Antibody mutations against a Prochlorococcus DUF3303 protein

A helical tryptophan, touched by both the heavy and the light chain of an antibody Fv, was the central feature of this site on a DUF3303 domain-containing protein from Prochlorococcus.

Target sequence: MLFLISYKFSDANAQEKGAKMLTEWYDKGGPQNRPEGYNVKSWIFLPQHGNGYSVVNTDSLETIWRQWRPWRELMEITIEPCADLDETVALYR

Starting antibody: VH: QVQLLESGGGLVQPGRSLRLSCAASGFTLNNYDMHWVRQPPGKGLEWVSGSTAGGIFTVYADSVKGRFTISRDSAKNSLHLQMNSLRVEDTALYYCAKDSTSKRGRITLKYYIDIWGQGTMVTVSS VL: AIRMTQSPSSLSASVGDRVTITCRASQSIGSYLNWYQQKPGKAPNLLIYAASTLQSGVPSRFSGSGSGTDFTLTISSLQPEDFATYYCQQDYELPLTFGGGTKVEIK

Predicted complex (target, then binder):
Amino acid sequence: MLFLISYKFSDANAQEKGAKMLTEWYDKGGPQNRPEGYNVKSWIFLPQHGNGYSVVNTDSLETIWRQWRPWRELMEITIEPCADLDETVALYR
Amino acid sequence: QVQLLESGGGLVQPGRSLRLSCAASGFTLNNYDMHWVRQPPGKGLEWVSGSTAGGIFTVYADSVKGRFTISRDSAKNSLHLQMNSLRVEDTALYYCAKDSTSKRGRITLKYYIDIWGQGTMVTVSS
Amino acid sequence: AIRMTQSPSSLSASVGDRVTITCRASQSIGSYLNWYQQKPGKAPNLLIYAASTLQSGVPSRFSGSGSGTDFTLTISSLQPEDFATYYCQQDYELPLTFGGGTKVEIK
């Protein structure tokens, strides 16, 4: 199932700490070490607002929770189901 | 006025089943994460089960996993707990509870409960 | 699961006393700690969320502090309506877990 995960850093200090954590995660091969069944379709960040969005395919709340646990102290996180174009067309047939 | 009203408790023998109901008023239940929390007589609080906004995910305490099923009825604006293979240690007052963190059916990964029902008593005894 | 240990399990105090209740998590939970008050025969009420944020309508004599593993609920001047059992609860991970409770009784 596809989910839109939306996040917003609590403040500028949280965003700075998050950027450092992200850089370290990336340098350690983070994108290649994602768990099975957690497929990131896209991820964008809006630096001027401190907001980000990730589209993820998964069936496990526990996996979402685990992936976002290191970040939860720095940001507000919301999760909602979504559909891509093909899925949206299928819903209305 | 926001309210939760539990029903369906009672006295049952071990191994039997009960179905608890929770009627919600003053809000759209499907927009919020919802929980069942129980309290054995004279003891503390124990989280039993949760249903995320929209009923997308269901989660259970290990002590009830495989025996209890949480569900929603959108048409009746109600939450339910199907309790199968009941044991003496399931004896408790069962609260229906609304999580305050969800907005417009979005899951927030935060779980603090602002609205509780009065509870329905489940007694499992030979 | 994350274990939550409250102390003391009970205490006796007089009206006007400063009361302190502690809660310890078995691992770091950041600020993902909530406090509830339960009066006899009643459902629990949310007092504090995110370790230190007062729920709307809660008197300012209640305060919460701490992060990581050690948390404190303080009642600055105990009132007659504050005699109750208090529970901490973590929402850092599933399953949600509560402390064992602290019963505050009149002296």
């Amino acid at each position: 199932m596809l989910f839109l995960i939306s996040y917003k850093f609590s403040d500028a200090n949280a965003q700075e700490k998050g950027a450092k954590m992200l850089t370290e995660w990336y340098d350690k091969g983070g994108p290649q070490n994602r768990p099975e069944g957690y497929n990131v379709k896209s991820w964008i960040f809006l630096p001027q607002h401190g907001n980000g969005y990730s589209v993820v395919n998964t069936d496990s709340l526990e996996t979402i929770w685990r992936q976002w646990r290191p970040w939860r102290e720095l940001m507000e996180i919301t999760i909602e189901p979504c559909a891509d174009l093909d899925e949206t067309v299928a819903l209305y047939r | 006025q926001v309210q939760l009203l539990e029903s369906g408790g009672g006295l049952v023998q071990p191994g039997r089943s009960l179905r608890l109901s929770c009627a919600a008023s003053g809000f759209t239940l499907n927009n919020y994460d919802m929980h069942w929390v129980r309290q054995p007589p004279g003891k503390g609080l124990e989280w039993v089960s949760g249903s995320t906004a929209g009923g997308i995910f269901t989660v259970y305490a290990d002590s009830v996993k495989g025996r209890f099923t949480i569900s929603r009825d959108s048409a009746k604006n109600s939450l339910h707990l199907q309790m199968n293979s009941l044991r003496v240690e399931d004896t408790a007052l069962y609260y229906c509870a609304k999580d305050s963190t969800s907005k417009r059916g979005r899951i927030t990964l935060k779980y603090y409960i602002d609205i509780w029902g009065q509870g329905t008593m489940v007694t499992v005894s030979s | 699961a994350i274990r939550m240990t409250q102390s003391p399990s009970s205490l006796s105090a007089s009206v006007g006393d400063r009361v302190t209740i502690t809660c310890r998590a078995s691992q770091s939970i950041g600020s993902y700690l909530n406090w509830y008050q339960q009066k006899p025969g009643k459902a629990p009420n949310l007092l504090i969320y995110a370790a230190s944020t007062l729920q709307s309508g809660v008197p300012s004599r209640f305060s919460g502090s701490g992060s990581g593993t050690d948390f404190t609920l303080t009642i600055s001047s105990l009132q007659p309506e504050d005699f109750a059992t208090y529970y901490c609860q973590q929402d850092y991970e599933l399953p949600l877990t509560f402390g064992g409770g602290t019963k505050v009784e009149i002296k």

Residues are numbered sequentially along each chain, with no antibody numbering scheme. Those marked heavy or light belong to the antibody, and the rest to the target. Every structure and outcome here came from computational prediction, and none from an experiment.

In the starting model that tryptophan, W65, lay against heavy L109 and Y111 and light E93 and L94. The heavy chain also covered target F3, L61 and I79, while the light chain faced the charged helical residues R69, R72 and E73. Each step mutated the running best, initially this starting antibody, and was compared with it.

Step 1. Heavy I107T was paired with light S31Q. The isoleucine, in CDR-H3, had rested against target I79 and shared a backbone hydrogen bond with it, while the serine, in CDR-L1, had only grazed target E73. The pair was predicted to weaken binding and was dropped. The variant could not be placed reliably on the target. Threonine keeps the branching of isoleucine but offers less nonpolar surface, which may have mattered beside I79, although the two mutations were not separated.

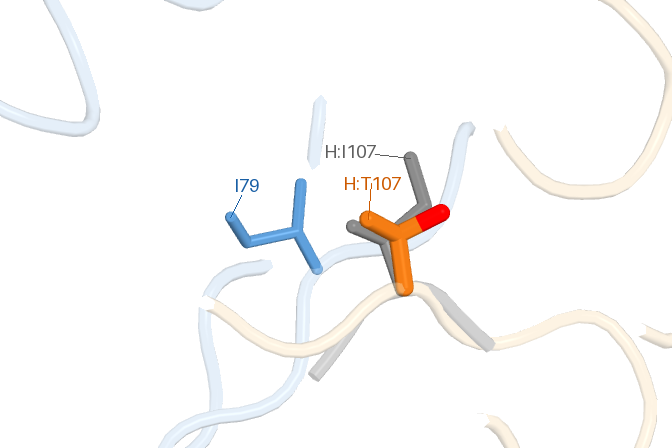
Heavy I107T beside target I79, with the old side chain in gray, the new one in orange and the target in blue. Only one of the repeated predictions is pictured each time, with dashes for its possible hydrogen bonds; a bond that most other predictions lack is treated as absent in the text.

Step 2. Light Y32F and light E93L came next. The CDR-L1 tyrosine had lain against target R72 and E73 and hydrogen-bonded to their backbone; the CDR-L3 glutamate had touched W65 and formed a salt bridge with R69. Predicted binding was reduced, so the starting antibody remained the running best. No dependable pose emerged, but each mutation removed a polar group that had a partner on the target, a plausible cost on this charged surface.

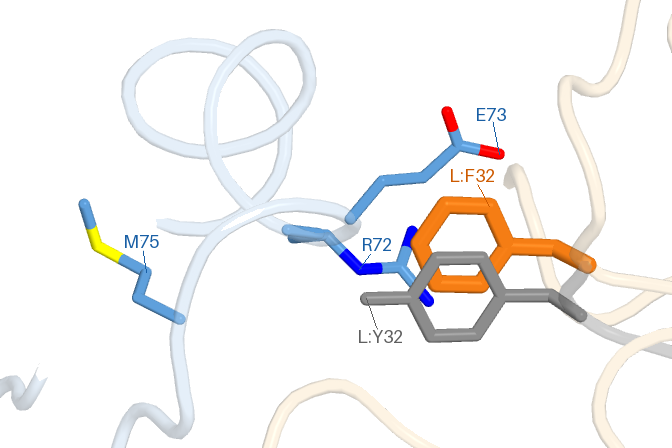
Light Y32F with target R72, E73 and M75.

Step 3. Heavy I107R and light S31R put arginines in place of the isoleucine on target I79 and the serine near E73. They were predicted to impair binding severely and were discarded. The new contacts were uncertain. A long, charged side chain probably suited the nonpolar I79 poorly, though the light-chain arginine may have contributed too.

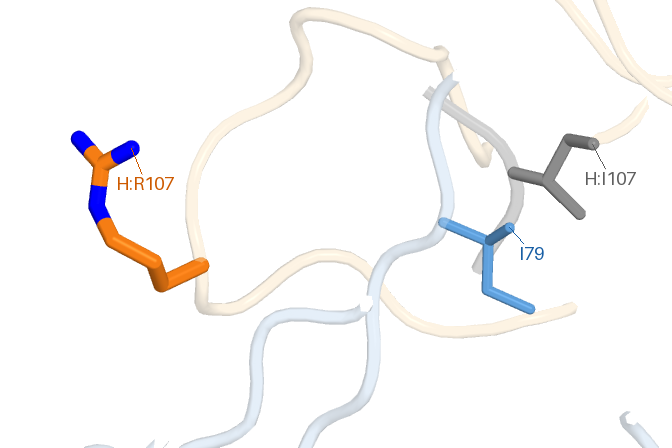
Heavy I107R near target I79, laid onto the earlier design's pose.

Step 4. Heavy I56L reshaped a CDR-H2 residue that had touched target F3. With it, light Y92F took the hydroxyl from a CDR-L3 tyrosine that had leaned on R69 and made backbone hydrogen bonds to W65 and R72. The combination was predicted to weaken binding and was not kept. Both substitutions were conservative, and without a trustworthy pose the contacts offered no explanation.

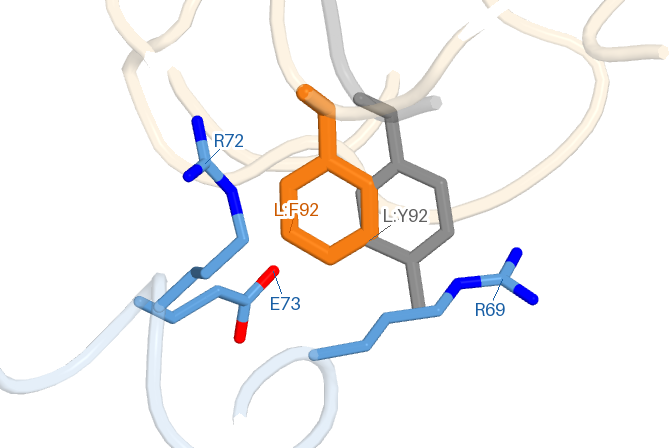
Light Y92F with target R69, R72 and E73.

Step 5. Heavy L109F and heavy Y111H altered two CDR-H3 residues that had pressed against target W65. The leucine had also touched I79 and made a backbone hydrogen bond to R72. Predicted binding was reduced, and the running best stood. The model gave no secure placement. A bulkier residue at one position and a smaller, more polar ring at the other may have spoiled the fit around the tryptophan.

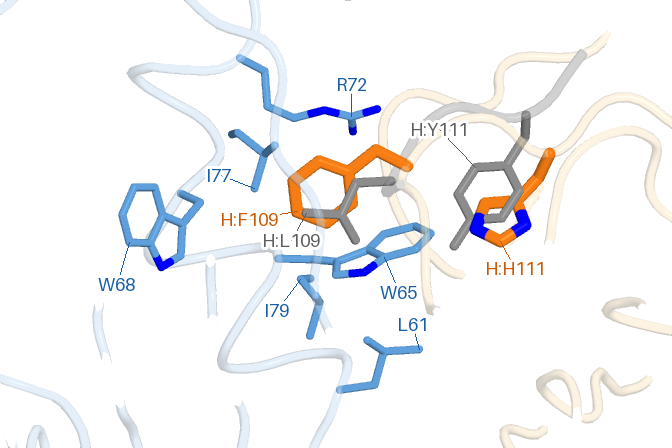
Heavy L109F and Y111H among target L61, W65, W68, R72, I77 and I79.

Step 6. Light E93D, made alone, shortened the glutamate that had touched target W65 and paired with R69. Predicted binding was essentially unchanged, and the variant was not adopted. The aspartate formed salt bridges with both R66 and R69 but left W65. Elsewhere, heavy F57 gained contact with target D59 and I64, and light L94 with target L61. The gains may simply have balanced the loss at the tryptophan.

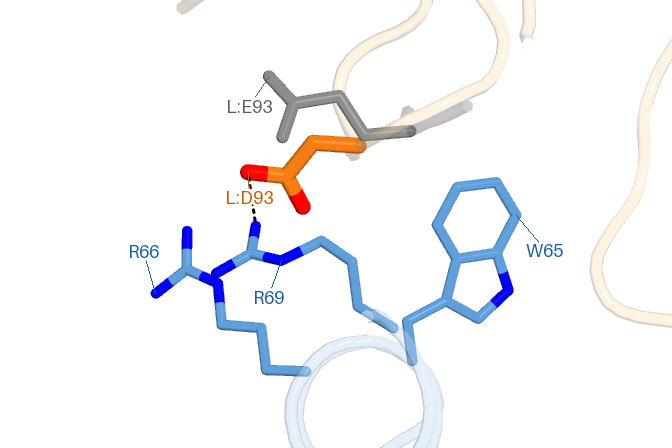
Light E93D with target W65, R66 and R69.

Step 7. Heavy F57L was combined with light E93D. The CDR-H2 phenylalanine had covered target F3, S60 and L61, and the glutamate had met W65 and R69. This pair was predicted to strengthen binding and became the running best. The leucine touched target F3, D59 and L61, and the aspartate lay against R66 and R69, forming salt bridges with both. Heavy T52, I56 and V59 gained contacts with target L61, M1 and E62, respectively. Since the aspartate alone had made little difference, the leucine appeared decisive, at least in its company. Its smaller side chain may have let CDR-H2 settle closer.

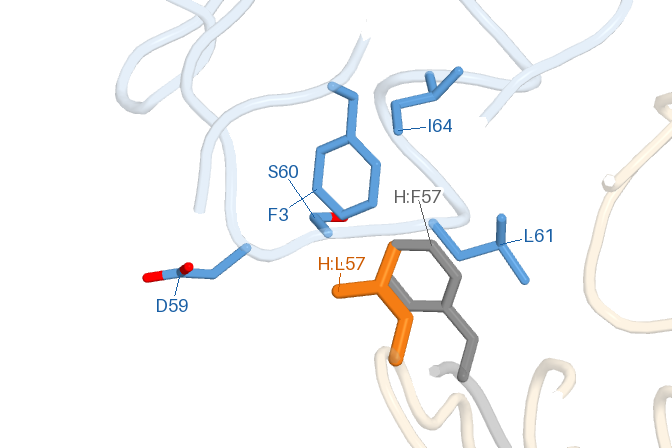
Heavy F57L with target F3, D59, S60, L61 and I64.

Step 8. Heavy L57Y and light L94F exchanged two leucines for aromatic residues. The first had touched target F3, D59 and L61; the second, in CDR-L3, had met L61, E62 and W65 and made a backbone hydrogen bond to R66. Predicted binding was sharply reduced, and both leucines stayed. No reliable pose was obtained. Both positions bordered target L61, so either ring could have crowded that part of the helix.

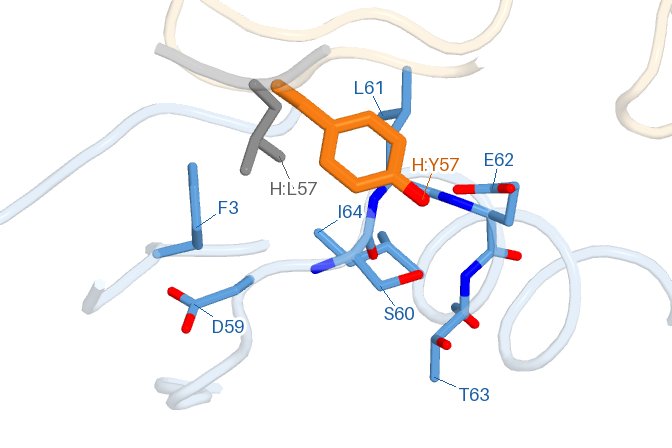
Heavy L57Y laid onto the earlier design's pose, with target F3 and D59 through I64.

Step 9. Heavy I107F replaced the isoleucine on target I79, and light Y92L the tyrosine that had rested on R69 with a backbone hydrogen bond to R72. Together they were predicted to weaken binding greatly, and neither was retained. The variant's placement was uncertain. The phenyl ring may have been too large for its space, or leucine may have been a poor substitute for a flat ring against arginine.

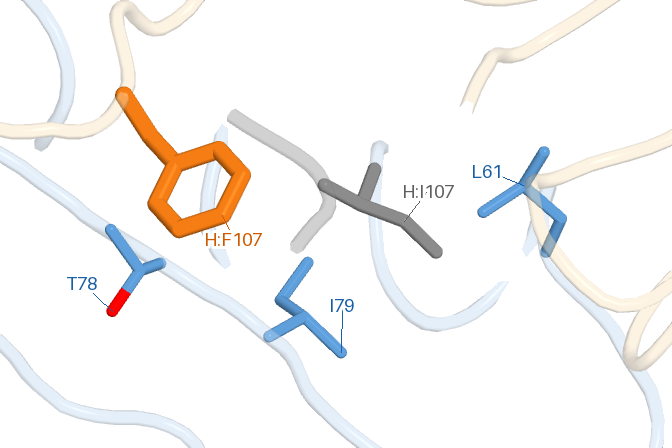
Heavy I107F laid onto the earlier design's pose, with target L61, T78 and I79.

Step 10. Heavy K110Q, in CDR-H3, accompanied light G30S, in CDR-L1. In the running best, the lysine had only brushed target W65, and the glycine E73. Predicted binding was improved, and both mutations were carried forward. The serine made a hydrogen bond to E73, the glutamine remained marginal at W65, and light D91 lost its backbone hydrogen bond to R72. A hydroxyl is a good partner for a carboxylate, which offered one explanation, but removing the lysine's charge near an arginine-rich surface might also have helped.

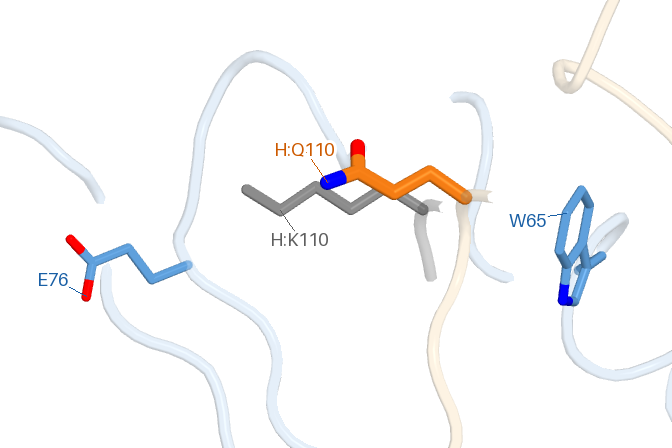
Heavy K110Q with target W65 and E76.

Step 11. Light S31K changed the serine that had skimmed target E73, and light L94I the leucine that had lain on L61, E62 and W65. The pair was predicted to impair binding severely and was set aside. The lysine found no stable partner, while the isoleucine kept the leucine's contacts, including the backbone hydrogen bond to R66. The light chain gained hydrogen bonds elsewhere, but heavy K65 lost a salt bridge with target E62, heavy I107 its contact with F3, and heavy T108 a backbone hydrogen bond to W65. This suggested that the antibody had shifted at the heavy chain's expense.

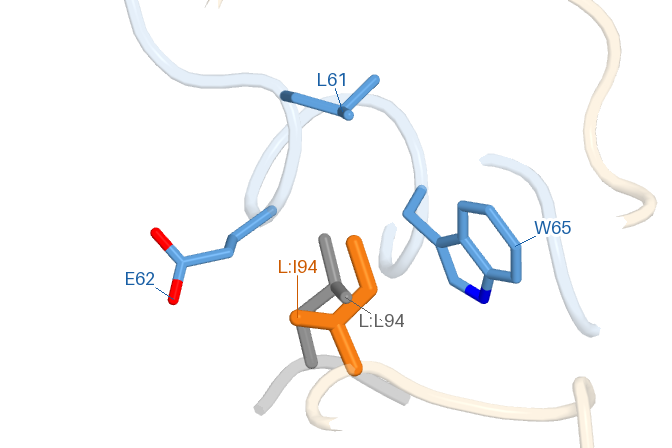
Light L94I with target L61, E62 and W65.

Step 12. Heavy L57F restored the original phenylalanine where leucine had touched target F3, D59 and L61, and heavy I107F enlarged the isoleucine that by then met both F3 and I79. Predicted binding was greatly reduced, leaving the running best as it was. Both rings kept the old contacts, the first adding target S60 and I64 and the second L61. However, heavy I56 lost target M1, and heavy V59 lost L61 and E62, although the light chain gained some contacts. The rings may have made their extra contacts by holding neighbouring residues away from the target.

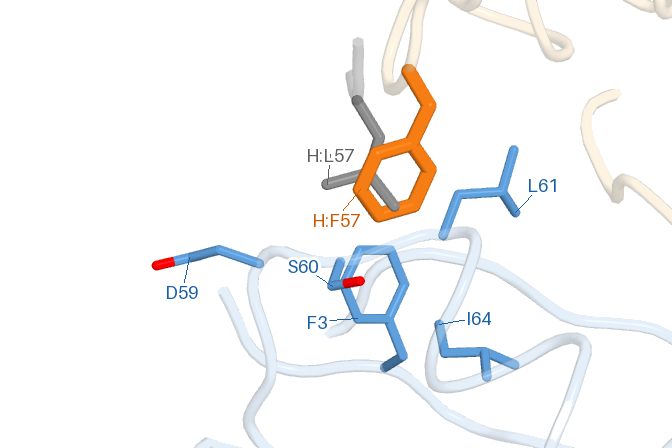
Heavy L57F with target F3, D59, S60, L61 and I64.

Step 13. Heavy V59P was made with light Y92F. The CDR-H2 valine had touched target L61 and E62, and the tyrosine had engaged R69 and, through its backbone, R72. These mutations were predicted to weaken binding markedly and were dropped. No pose could be trusted. Proline restricts the backbone and lacks an amide hydrogen, so it may have distorted CDR-H2, but light Y92F had also been part of an unfavorable pair in step 4.

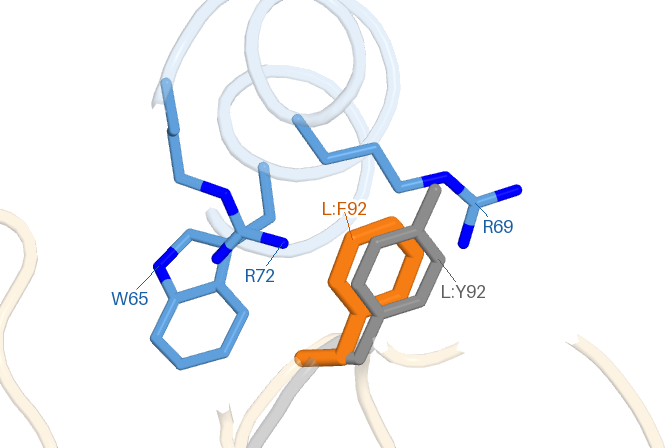
Light Y92F laid onto the earlier design's pose, with target W65, R69 and R72.

Step 14. Heavy S100A removed the hydroxyl from a CDR-H3 serine that had no consistent contact with the target. The mutation was predicted to improve binding and joined the running best. The alanine made no steady contact either, but heavy Y111 now reached target L61. The benefit was presumably indirect, perhaps through a change in the loop's preferred shape.

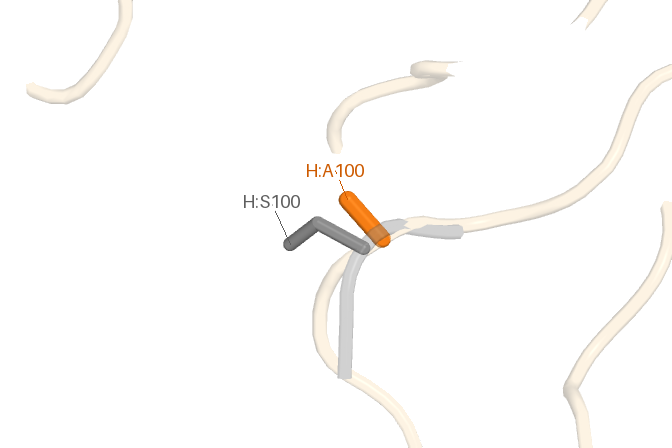
Heavy S100A, with no target residue close enough to be drawn.

Step 15. Heavy L57V shortened the leucine that had spanned target F3, D59 and L61. Predicted binding was sharply reduced, and the leucine was kept. The new contacts could not be established. Valine, shorter and branched nearer the backbone, may have failed to reach across this patch. Taken with step 7, the result pointed to a narrow preference for size and shape.

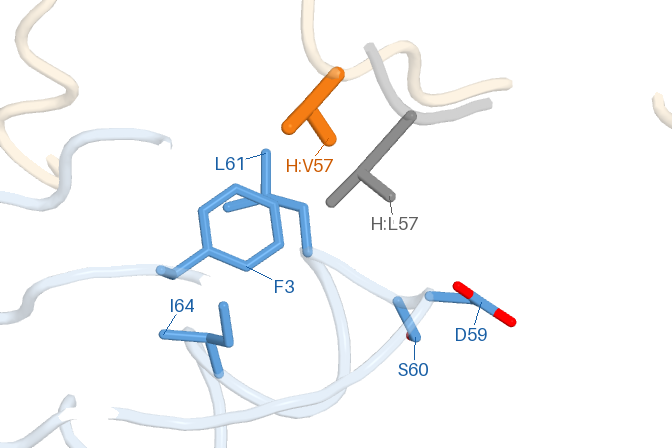
Heavy L57V with target F3, D59, S60, L61 and I64.

The best design overall was that of step 14, carrying heavy F57L, S100A and K110Q with light G30S and E93D. Its predicted binding was greatly improved over the start, and its interface was modelled with moderate confidence.

Final antibody: VH: QVQLLESGGGLVQPGRSLRLSCAASGFTLNNYDMHWVRQPPGKGLEWVSGSTAGGILTVYADSVKGRFTISRDSAKNSLHLQMNSLRVEDTALYYCAKDATSKRGRITLQYYIDIWGQGTMVTVSS VL: AIRMTQSPSSLSASVGDRVTITCRASQSISSYLNWYQQKPGKAPNLLIYAASTLQSGVPSRFSGSGSGTDFTLTISSLQPEDFATYYCQQDYDLPLTFGGGTKVEIK

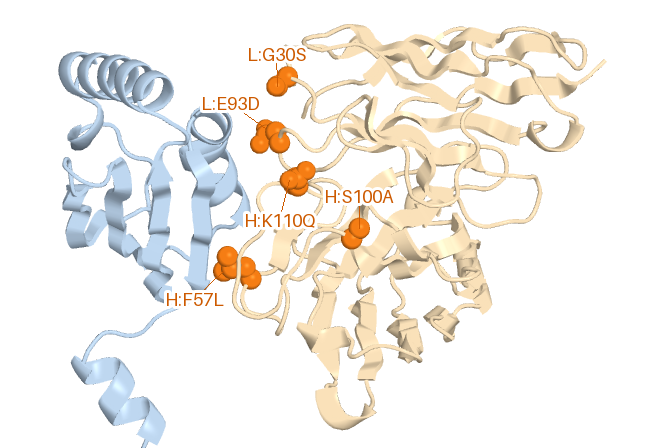
The whole final complex, with the target in pale blue, the antibody in pale orange and the side chains that differ from the start as orange spheres.

For this target, the predictions favored a closely fitted nonpolar core over F3, L61, W65 and I79. Heavy I56, L57, V59, I107, L109 and Y111 and light L94 carried it, with heavy I107 also bonding to the backbone of the target's strand. The clearest preference was for leucine at heavy 57, and alanine at heavy 100 helped from outside the contact surface.

Around the core, the favored design set the rings of light Y32 and Y92 against target R72 and R69, an acid at light 93 against R66, a small hydrogen-bond donor at light 30 against E73, and the framework residue heavy K65 against E62. It had neutral glutamine at heavy 110.

The predictions argued against valine at heavy 57. They also disfavored variants with aromatic rings at heavy 57, 107 or 109 or light 94, polar residues at heavy 107, proline at heavy 59, isoleucine at light 94, long polar side chains at light 31, or replacements for the contacting tyrosines. Most of those mutations were made only in pairs, so their individual costs remained uncertain.